Q: A lone phenylalanine sits among the acidic and small side chains of this site. What protein is it part of, and what faces it?

A: The target is a STAS/SEC14 domain-containing protein from Halobacteria, possibly just one domain of it, and it faces a 71-residue helical minibinder. Every structure and binding effect here is a prediction from modelled interfaces, with nothing measured.

Q: Take these as the starting sequences.

Target: MSTRTTQTESVDGVPVECTAHDAFRVWDLRAWGGDVETLTAINEAWLDHHDEPGVVGTISVFPTDVIVDGELQSFISEGWNEAGEAAGLQYLAIVGSGLASRAVKQQMTVPDLTVEVFREVEPAVEWLDEQTA

Binder: SDEEEDAALAAKYARRFRVMLAMLLLLARLRGDDLSPEAVAALRAEQAERFRRKYEVERRELRRRQRERRQ

This is the structural model for those sequences.
């Protein structure tokens, strides 16, 4: 039986929830308005939380109301490549709108990283539970 | 060993500095900010000092744990 703790990270007035599991973190970005300044601050908070030994996975939940154009997609994937390589990330689940999520997945270049796209958070959590059991 | 722990901590913050500087430079490009050599050097220096301070906080805690192990 595992116990989860929800931590709320305040980033430029956007509530970002990070839910800690034993081997992965869920980053809920659904309140994020799509601006790259806020995303950069979220990525720094991500690095602070992902240097913990034994944390090998991330779930990132995309907002449904934000248009993720090609320039934003590139910023997301370039930032996640830098951060993921630095942290030695092994598993990434992207939850959200299919086209943007798939485009980000295709741009991930972190060595040995497994990336999957999901429509809903619950299957992504189940997937990471299986990968990290 | 204490030496391996010290090196790992230094390497951690060097990686964080590199990653965050790369992201901030990308953001500046997307926004059309000034990216002259002088502006880049100023940004780099600002971020280097910020991460040095973060490193020093964690280094003090590491030294405390190392001393406790010897006692």
């Amino acid at each position: 039986m595992s116990t989860r703790t929800t931590q709320t990270e305040s980033v430029d007035g956007v509530p970002v929830e990070c839910t800690a599991h034993d081997a992965f973190r869920v980053w809920d970005l659904r309140a994020w308005g799509g601006d790259v300044e806020t995303l950069t601050a979220i990525n720094e908070a991500w690095l602070d939380h992902h240097d913990e030994p034994g944390v090998v996975g991330t779930i990132s939940v995309f907002p449904t109301d934000v248009i993720v154009d090609g320039e934003l997609q590139s910023f997301i994937s370039e930032g996640w490549n830098e951060a993921g390589e630095a942290a030695g990330l092994q598993y990434l689940a992207i939850v959200g709108s299919g086209l943007a999520s798939r485009a980000v997945k295709q741009q991930m270049t972190v060595p040995d990283l497994t990336v999957e796209v999901f429509r809903e958070v619950e299957p992504a959590v189940e997937w990471l539970d299986e990968q990290t059991a | 060993s204490d030496e391996e722990e010290d090196a790992a901590l230094a390497a951690k913050y060097a990686r964080r500095f590199r990653v965050m500087l790369a992201m901030l430079l990308l953001l500046a490009r997307l926004r059309g900010d000034d990216l002259s050599p002088e502006a880049v050097a100023a940004l780099r220096a600002e971020q280097a000092e910020r991460f040095r301070r973060k490193y020093e906080v964690e280094r003090r805690e590491l030294r405390r744990r190392q001393r406790e192990r010897r006692q």

Each step mutates the parent, the best binder so far. The first is Met20Gln, in the binder's first helix, where methionine lies against the target's Glu44 and Leu47. What happens?

A: It ranks far worse, with no reliable bound arrangement. Glutamine is similar in length but polar, so the likely loss is a greasy cover for the target's Leu47.

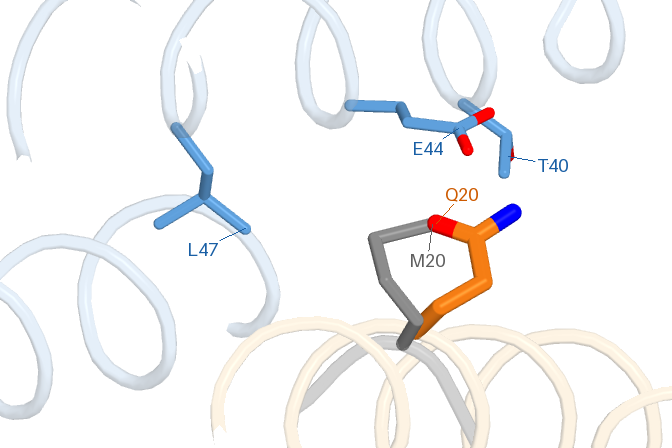
Met20Gln near target Thr40, Glu44 and Leu47, with the old side chain gray, the new one orange and target residues blue. Only one of the repeated predictions is pictured each time, with dashes for its possible hydrogen bonds; the text goes by what most predictions agree on, which may be fewer bonds.

Q: What about Met20Arg + Leu26Ala? Besides that methionine, this replaces a leucine resting on the target's Phe75 and Glu78.

A: The pair ranks worse, and its placement is uncertain. Arginine could in principle pair with the target's Glu44, but both mutations remove hydrophobic surface, and either could be responsible.

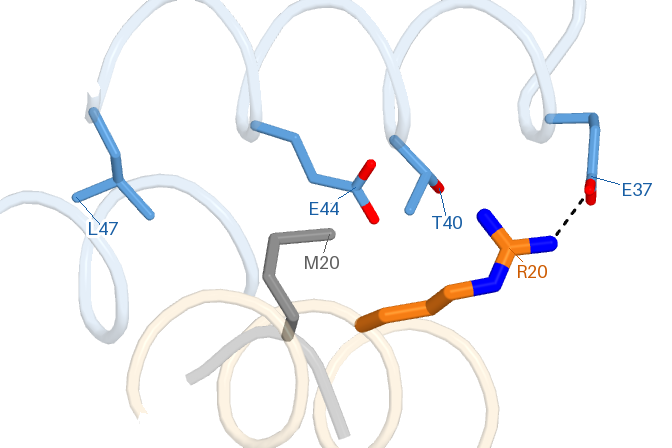
Met20Arg beside target Glu37, Thr40, Glu44 and Leu47.

Q: Next is Ala22Arg, where the alanine only grazes the target's Glu82.

A: That is predicted to boost binding, and it becomes the parent. Arg22 lies along Glu82 and forms a salt bridge with it, though the binder's Val19 loses touch with target Ala83. A long, positive side chain apparently reaches an acid that alanine leaves largely unused.

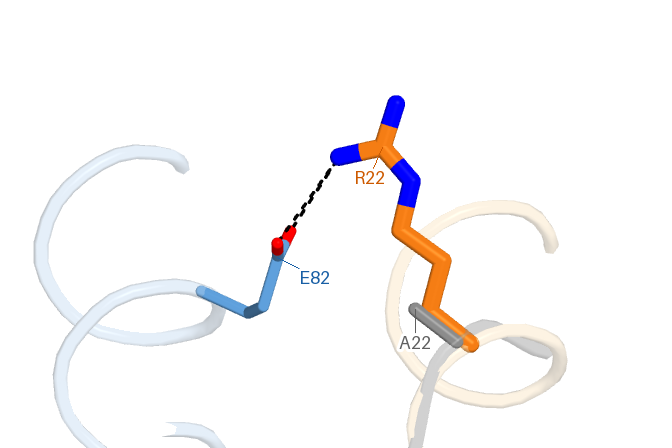
Ala22Arg with target Glu82.

Q: How does Met23Leu + Leu26Tyr + Arg31Asn fare? On the target, Met23 touches Asn43, Gly79 and Ala83, Leu26 touches Phe75 and Glu78, and Arg31 pairs with Glu37.

A: Far worse, with no dependable model of the complex. Tyrosine may crowd Phe75, and asparagine gives up a charge pair, but the effects cannot be separated.

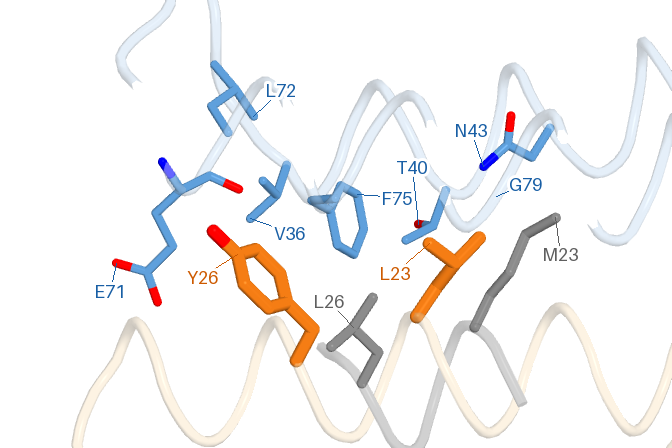
Met23Leu and Leu26Tyr amid target Val36, Thr40, Asn43, Glu71, Leu72, Phe75 and Gly79.

Q: And Arg16Glu + Leu26Tyr + Leu27Ala? Arg16 bridges to the target's Asp48 and Asp51 and hydrogen-bonds to the backbone of Leu47 and Asp48. Leu27 covers target Val36, Glu37 and Phe75, the ring Leu26 also touches.

A: These are predicted to diminish binding sharply, and no convincing pose emerges. Glutamate would face repulsion from the aspartates, while alanine would leave a hydrophobic patch bare. Either could matter, as could the tyrosine.

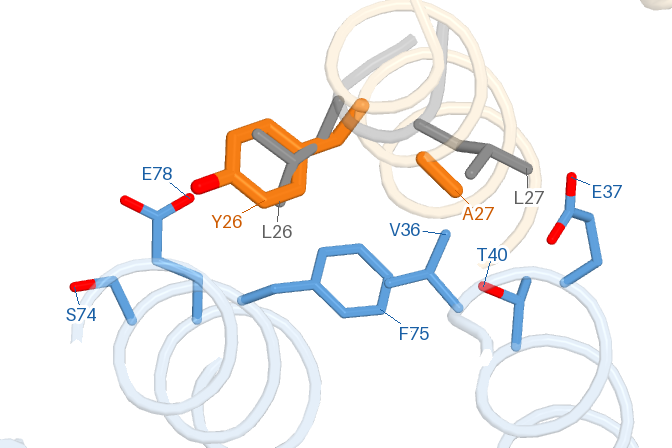
Leu26Tyr and Leu27Ala near target Val36, Glu37, Thr40, Ser74, Phe75 and Glu78.

Q: Now Leu30His + Gln47Asn + Phe51Arg. Leu30 meets the target's Glu71 and Phe75. In the binder's second helix, Gln47 has no lasting contact and Phe51 just brushes target Glu44.

A: This ranks far better, and all three carry forward. His30 keeps the leucine's partners and adds target Val36, Arg51 forms a salt bridge with Glu44, and Asn47 stays out of contact. Elsewhere, binder Val19 gains target Ala86, Leu27 gains Thr40, and Lys54 pairs with Asp48, while Met23 leaves Gly79. A polar ring plausibly suits a spot that is part greasy and part acidic, and arginine suits a glutamate, but no mutation can take the credit alone.

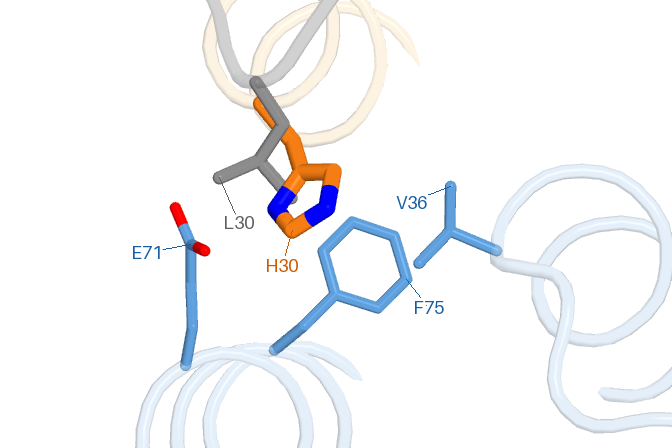
Leu30His with target Val36, Glu71 and Phe75.

Q: What of Arg22Leu + Met23Leu + Leu27Asp? Arg22 pairs with the target's Glu82, Met23 now touches Asn43, Glu82 and Ala83, and Leu27 spans Val36, Glu37, Thr40 and Phe75.

A: Predicted binding falls steeply. Leu22 touches Glu82 without a salt bridge, Leu23 shifts to Gly79, and binder Val19 loses Ala86. Asp27 stays by Val36 and hydrogen-bonds to the backbone of Glu37, but drops Thr40 and Phe75. The lost charge pair and an acid on a hydrophobic patch are the likeliest costs.

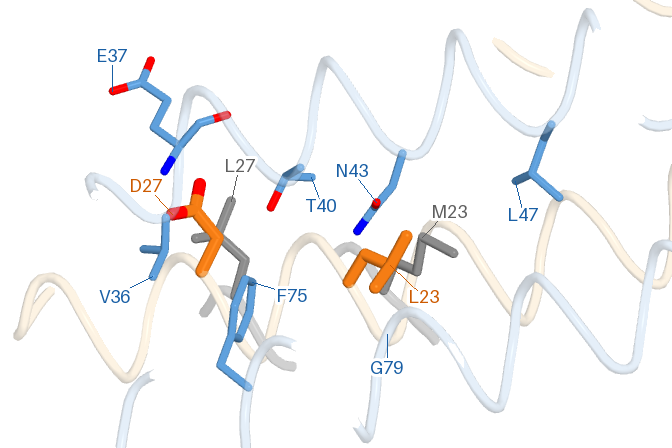
Leu27Asp and Met23Leu among target Val36, Glu37, Thr40, Asn43, Leu47, Phe75 and Gly79.

Q: Then comes Arg16Trp + Leu26Phe + His30Gln. Arg16 holds the target's Leu47 and Asp48, Leu26 lies on Phe75 and Glu78, and His30 meets Val36, Glu71 and Phe75.

A: The variant ranks far worse and cannot be placed with confidence. Tryptophan cannot replace the salt bridge to Asp48, and the other mutations reshape the surface facing Phe75, so several causes are possible.

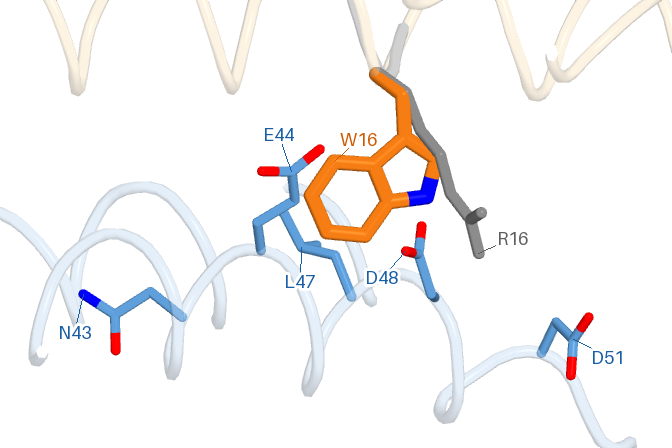
Arg16Trp, with the variant laid onto the parent's pose, near target Asn43, Glu44, Leu47, Asp48 and Asp51.

Q: What does Arg15Glu + Val19Leu do? Arg15 touches the target's Ala86 and hydrogen-bonds to its backbone, while Val19 sits against Glu82 and Ala86.

A: It greatly diminishes predicted binding. Glu15 has no steady partner, Leu19 trades Ala86 for Leu47, and binder Met23 regains Gly79. Both mutated positions thus let go of Ala86, and the added negative charge probably sits poorly near this acidic surface.

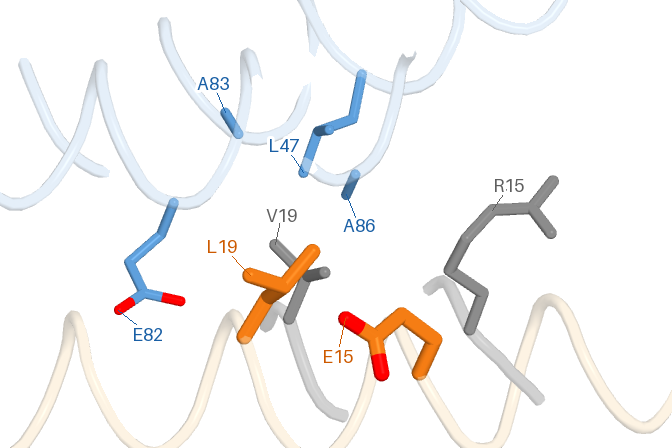
Val19Leu and Arg15Glu by target Leu47, Glu82, Ala83 and Ala86.

Q: And Val19Arg alone, replacing that same valine against the target's Glu82 and Ala86?

A: It ranks far worse, leaving the binding mode unresolved. Despite the nearby glutamate, this spot seems to need a compact, nonpolar side chain.

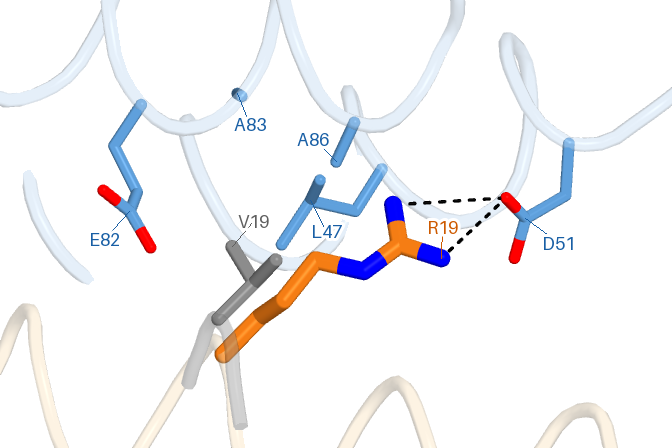
Val19Arg with target Leu47, Asp51, Glu82, Ala83 and Ala86.

Q: How about Lys12Arg + Met20Ile + Arg31His? Lys12 pairs with the target's Asp51, Met20 rests on Glu44, and Arg31 pairs with Glu37.

A: Together they rank far below the parent. Arg12 keeps its salt bridge and adds a backbone hydrogen bond to Asp51, Ile20 still touches Glu44, and His31 hydrogen-bonds to Glu37. However, binder Arg51 and Lys54 lose their bridges to Glu44, and Arg16 its bond to the Leu47 backbone. Branched isoleucine may disturb that neighborhood, though it is not tested alone.

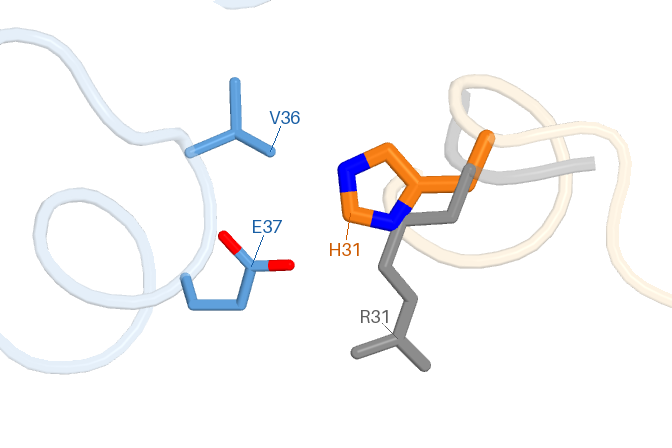
Arg31His beside target Val36 and Glu37.

Q: What if the only mutation is Arg31Leu, at that salt bridge to the target's Glu37?

A: The ranking is essentially unchanged, so the parent stays. Leu31 lies against Val36 and Glu37. Either the bridge contributes little, or the new hydrophobic contact makes up for it.

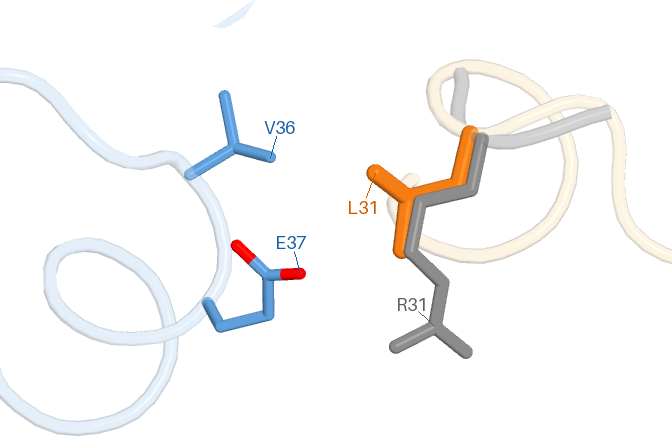
Arg31Leu beside target Val36 and Glu37.

Q: Next, Met23Phe + His30Arg + Arg51Phe. Met23 touches the target's Asn43, Glu82 and Ala83, His30 touches Val36, Glu71 and Phe75, and Arg51 pairs with Glu44.

A: A large drop in binding is predicted. Phe23 meets Asn43 and Gly79, Arg30 bonds to Glu71 through both charge and backbone but leaves Phe75, and Phe51 hardly reaches Glu44. Binder Leu27 also loses Phe75, Lys54 loses Asp48, and Val19 slips from Ala86 to Ala83. The new charge pair apparently cannot offset so much disruption.

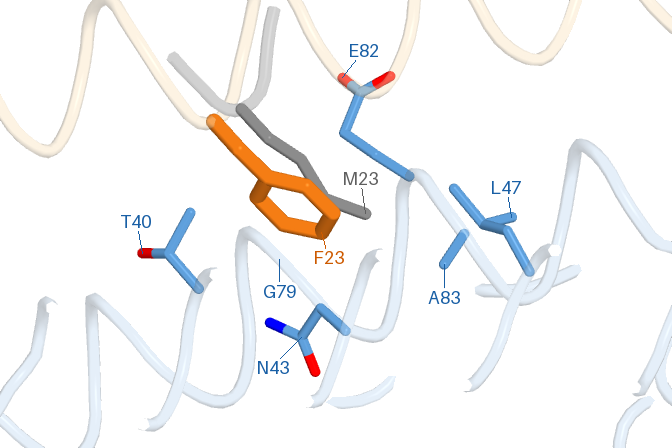
Met23Phe amid target Thr40, Asn43, Leu47, Gly79, Glu82 and Ala83.

Q: And Lys12Leu + Met23Leu? The lysine bridges to the target's Asp51, and the methionine has those same contacts with Asn43, Glu82 and Ala83.

A: This ranks better and becomes the parent. Leu12 touches Asp51 without a charge pair, and Leu23 settles against Gly79 and Glu82. Binder Arg16 gains a hydrogen bond to the Asp48 backbone, while Lys54 loses its bridge to Glu44. Leucine may fit well over the glycine, and it favors helices, but the contacts do not clearly explain the gain. Met23Leu also appears in earlier losing combinations, which suggests its companions were the trouble there.

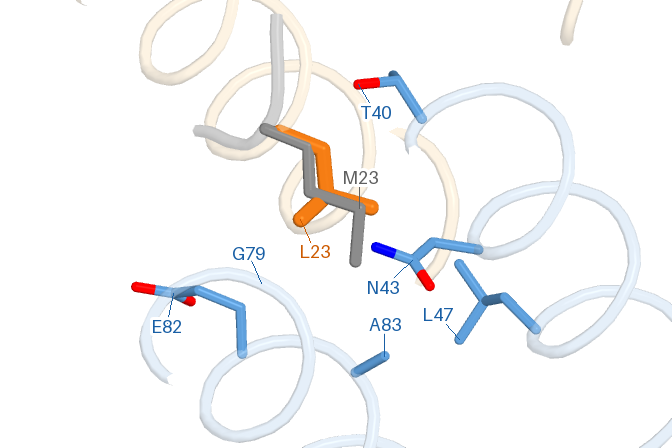
Met23Leu amid target Thr40, Asn43, Leu47, Gly79, Glu82 and Ala83.

Q: What does Leu26Asn do by itself, where leucine lies on the target's Phe75 and Glu78?

A: It ranks about level with the parent and is not kept. Asn26 only skims both residues, so close contact here appears dispensable. The earlier losses involving this position may reflect aromatic bulk or the accompanying mutations.

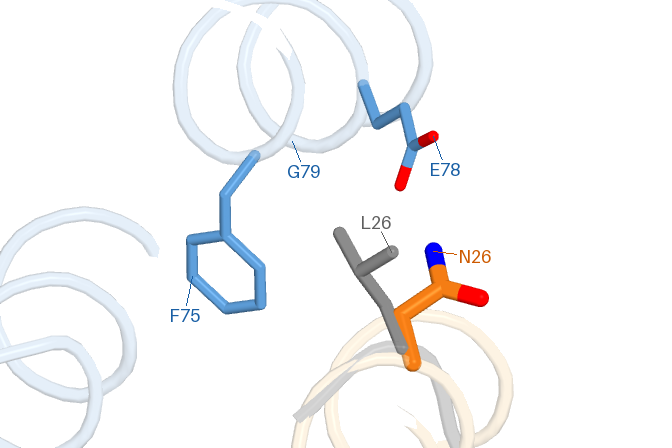
Leu26Asn near target Phe75, Glu78 and Gly79.

Q: What about Leu12Asn + Val19Ile + Leu23Thr? Leu12 touches the target's Asp51, Val19 now meets Leu47 and Ala86, and Leu23 covers Gly79 and Glu82.

A: The combination ranks far worse, without a trustworthy pose. Asparagine and threonine are poorer helix formers than leucine, and isoleucine may overfill the valine's space, but none is isolated.

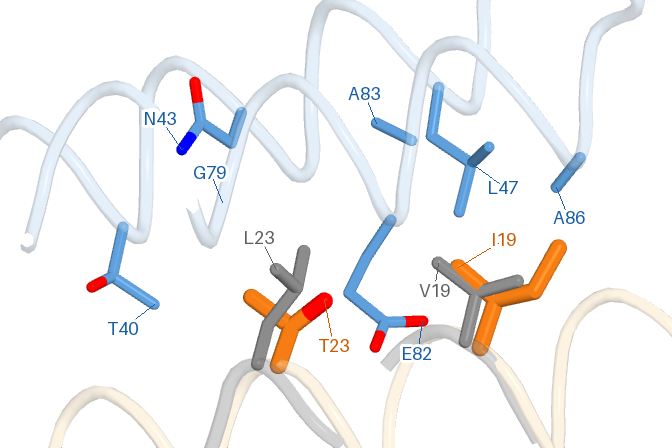
Leu23Thr and Val19Ile, with the variant laid onto the parent's pose, near target Thr40, Asn43, Leu47, Gly79, Glu82, Ala83 and Ala86.

Q: Which design comes out best overall?

A: The one carrying Lys12Leu + Ala22Arg + Met23Leu + Leu30His + Gln47Asn + Phe51Arg. It ranks far better than the start, and its interface is predicted with confidence.

Final binder: SDEEEDAALAALYARRFRVMLRLLLLLARHRGDDLSPEAVAALRAENAERRRRKYEVERRELRRRQRERRQ

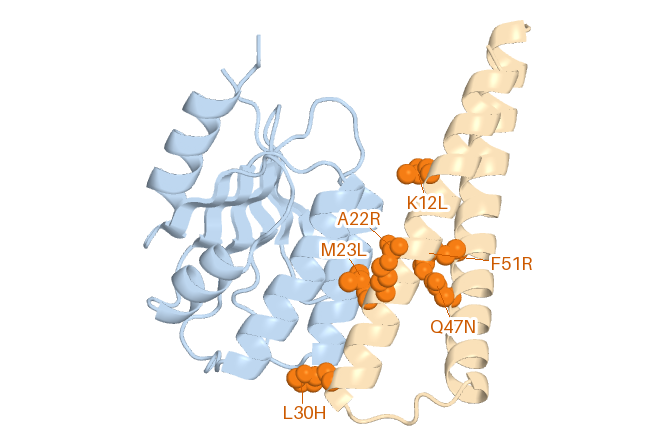
The whole final complex, with the target pale blue, the binder pale orange and side chains that differ from the start as orange spheres.

Q: So what does this target want from a binder?

A: The predictions favor a helix with a nonpolar stripe, flanked by positive charges. The stripe consists of compact Val19 against target Leu47 and Ala86, Met20 against Glu44 and Leu47, Leu23 over Gly79, and Leu27 on Val36 and Phe75, with His30 also meeting that ring. Around it, binder Arg22 pairs with target Glu82, Arg16 with Asp48 and Asp51, Arg50 and Arg51 with Glu44, and Lys54 with Asp48, while Arg15 rests on Ala86.

Single mutations give the clearest evidence, favoring arginine at binder position 22 and arguing against glutamine at 20 or arginine at 19. Positions 26 and 31 have some latitude, and 12 needs no charge. Less certainly, since they come only in combinations, the predictions disfavor acids at 15, 16 and 27, and aromatic side chains at 16, 23 and 26.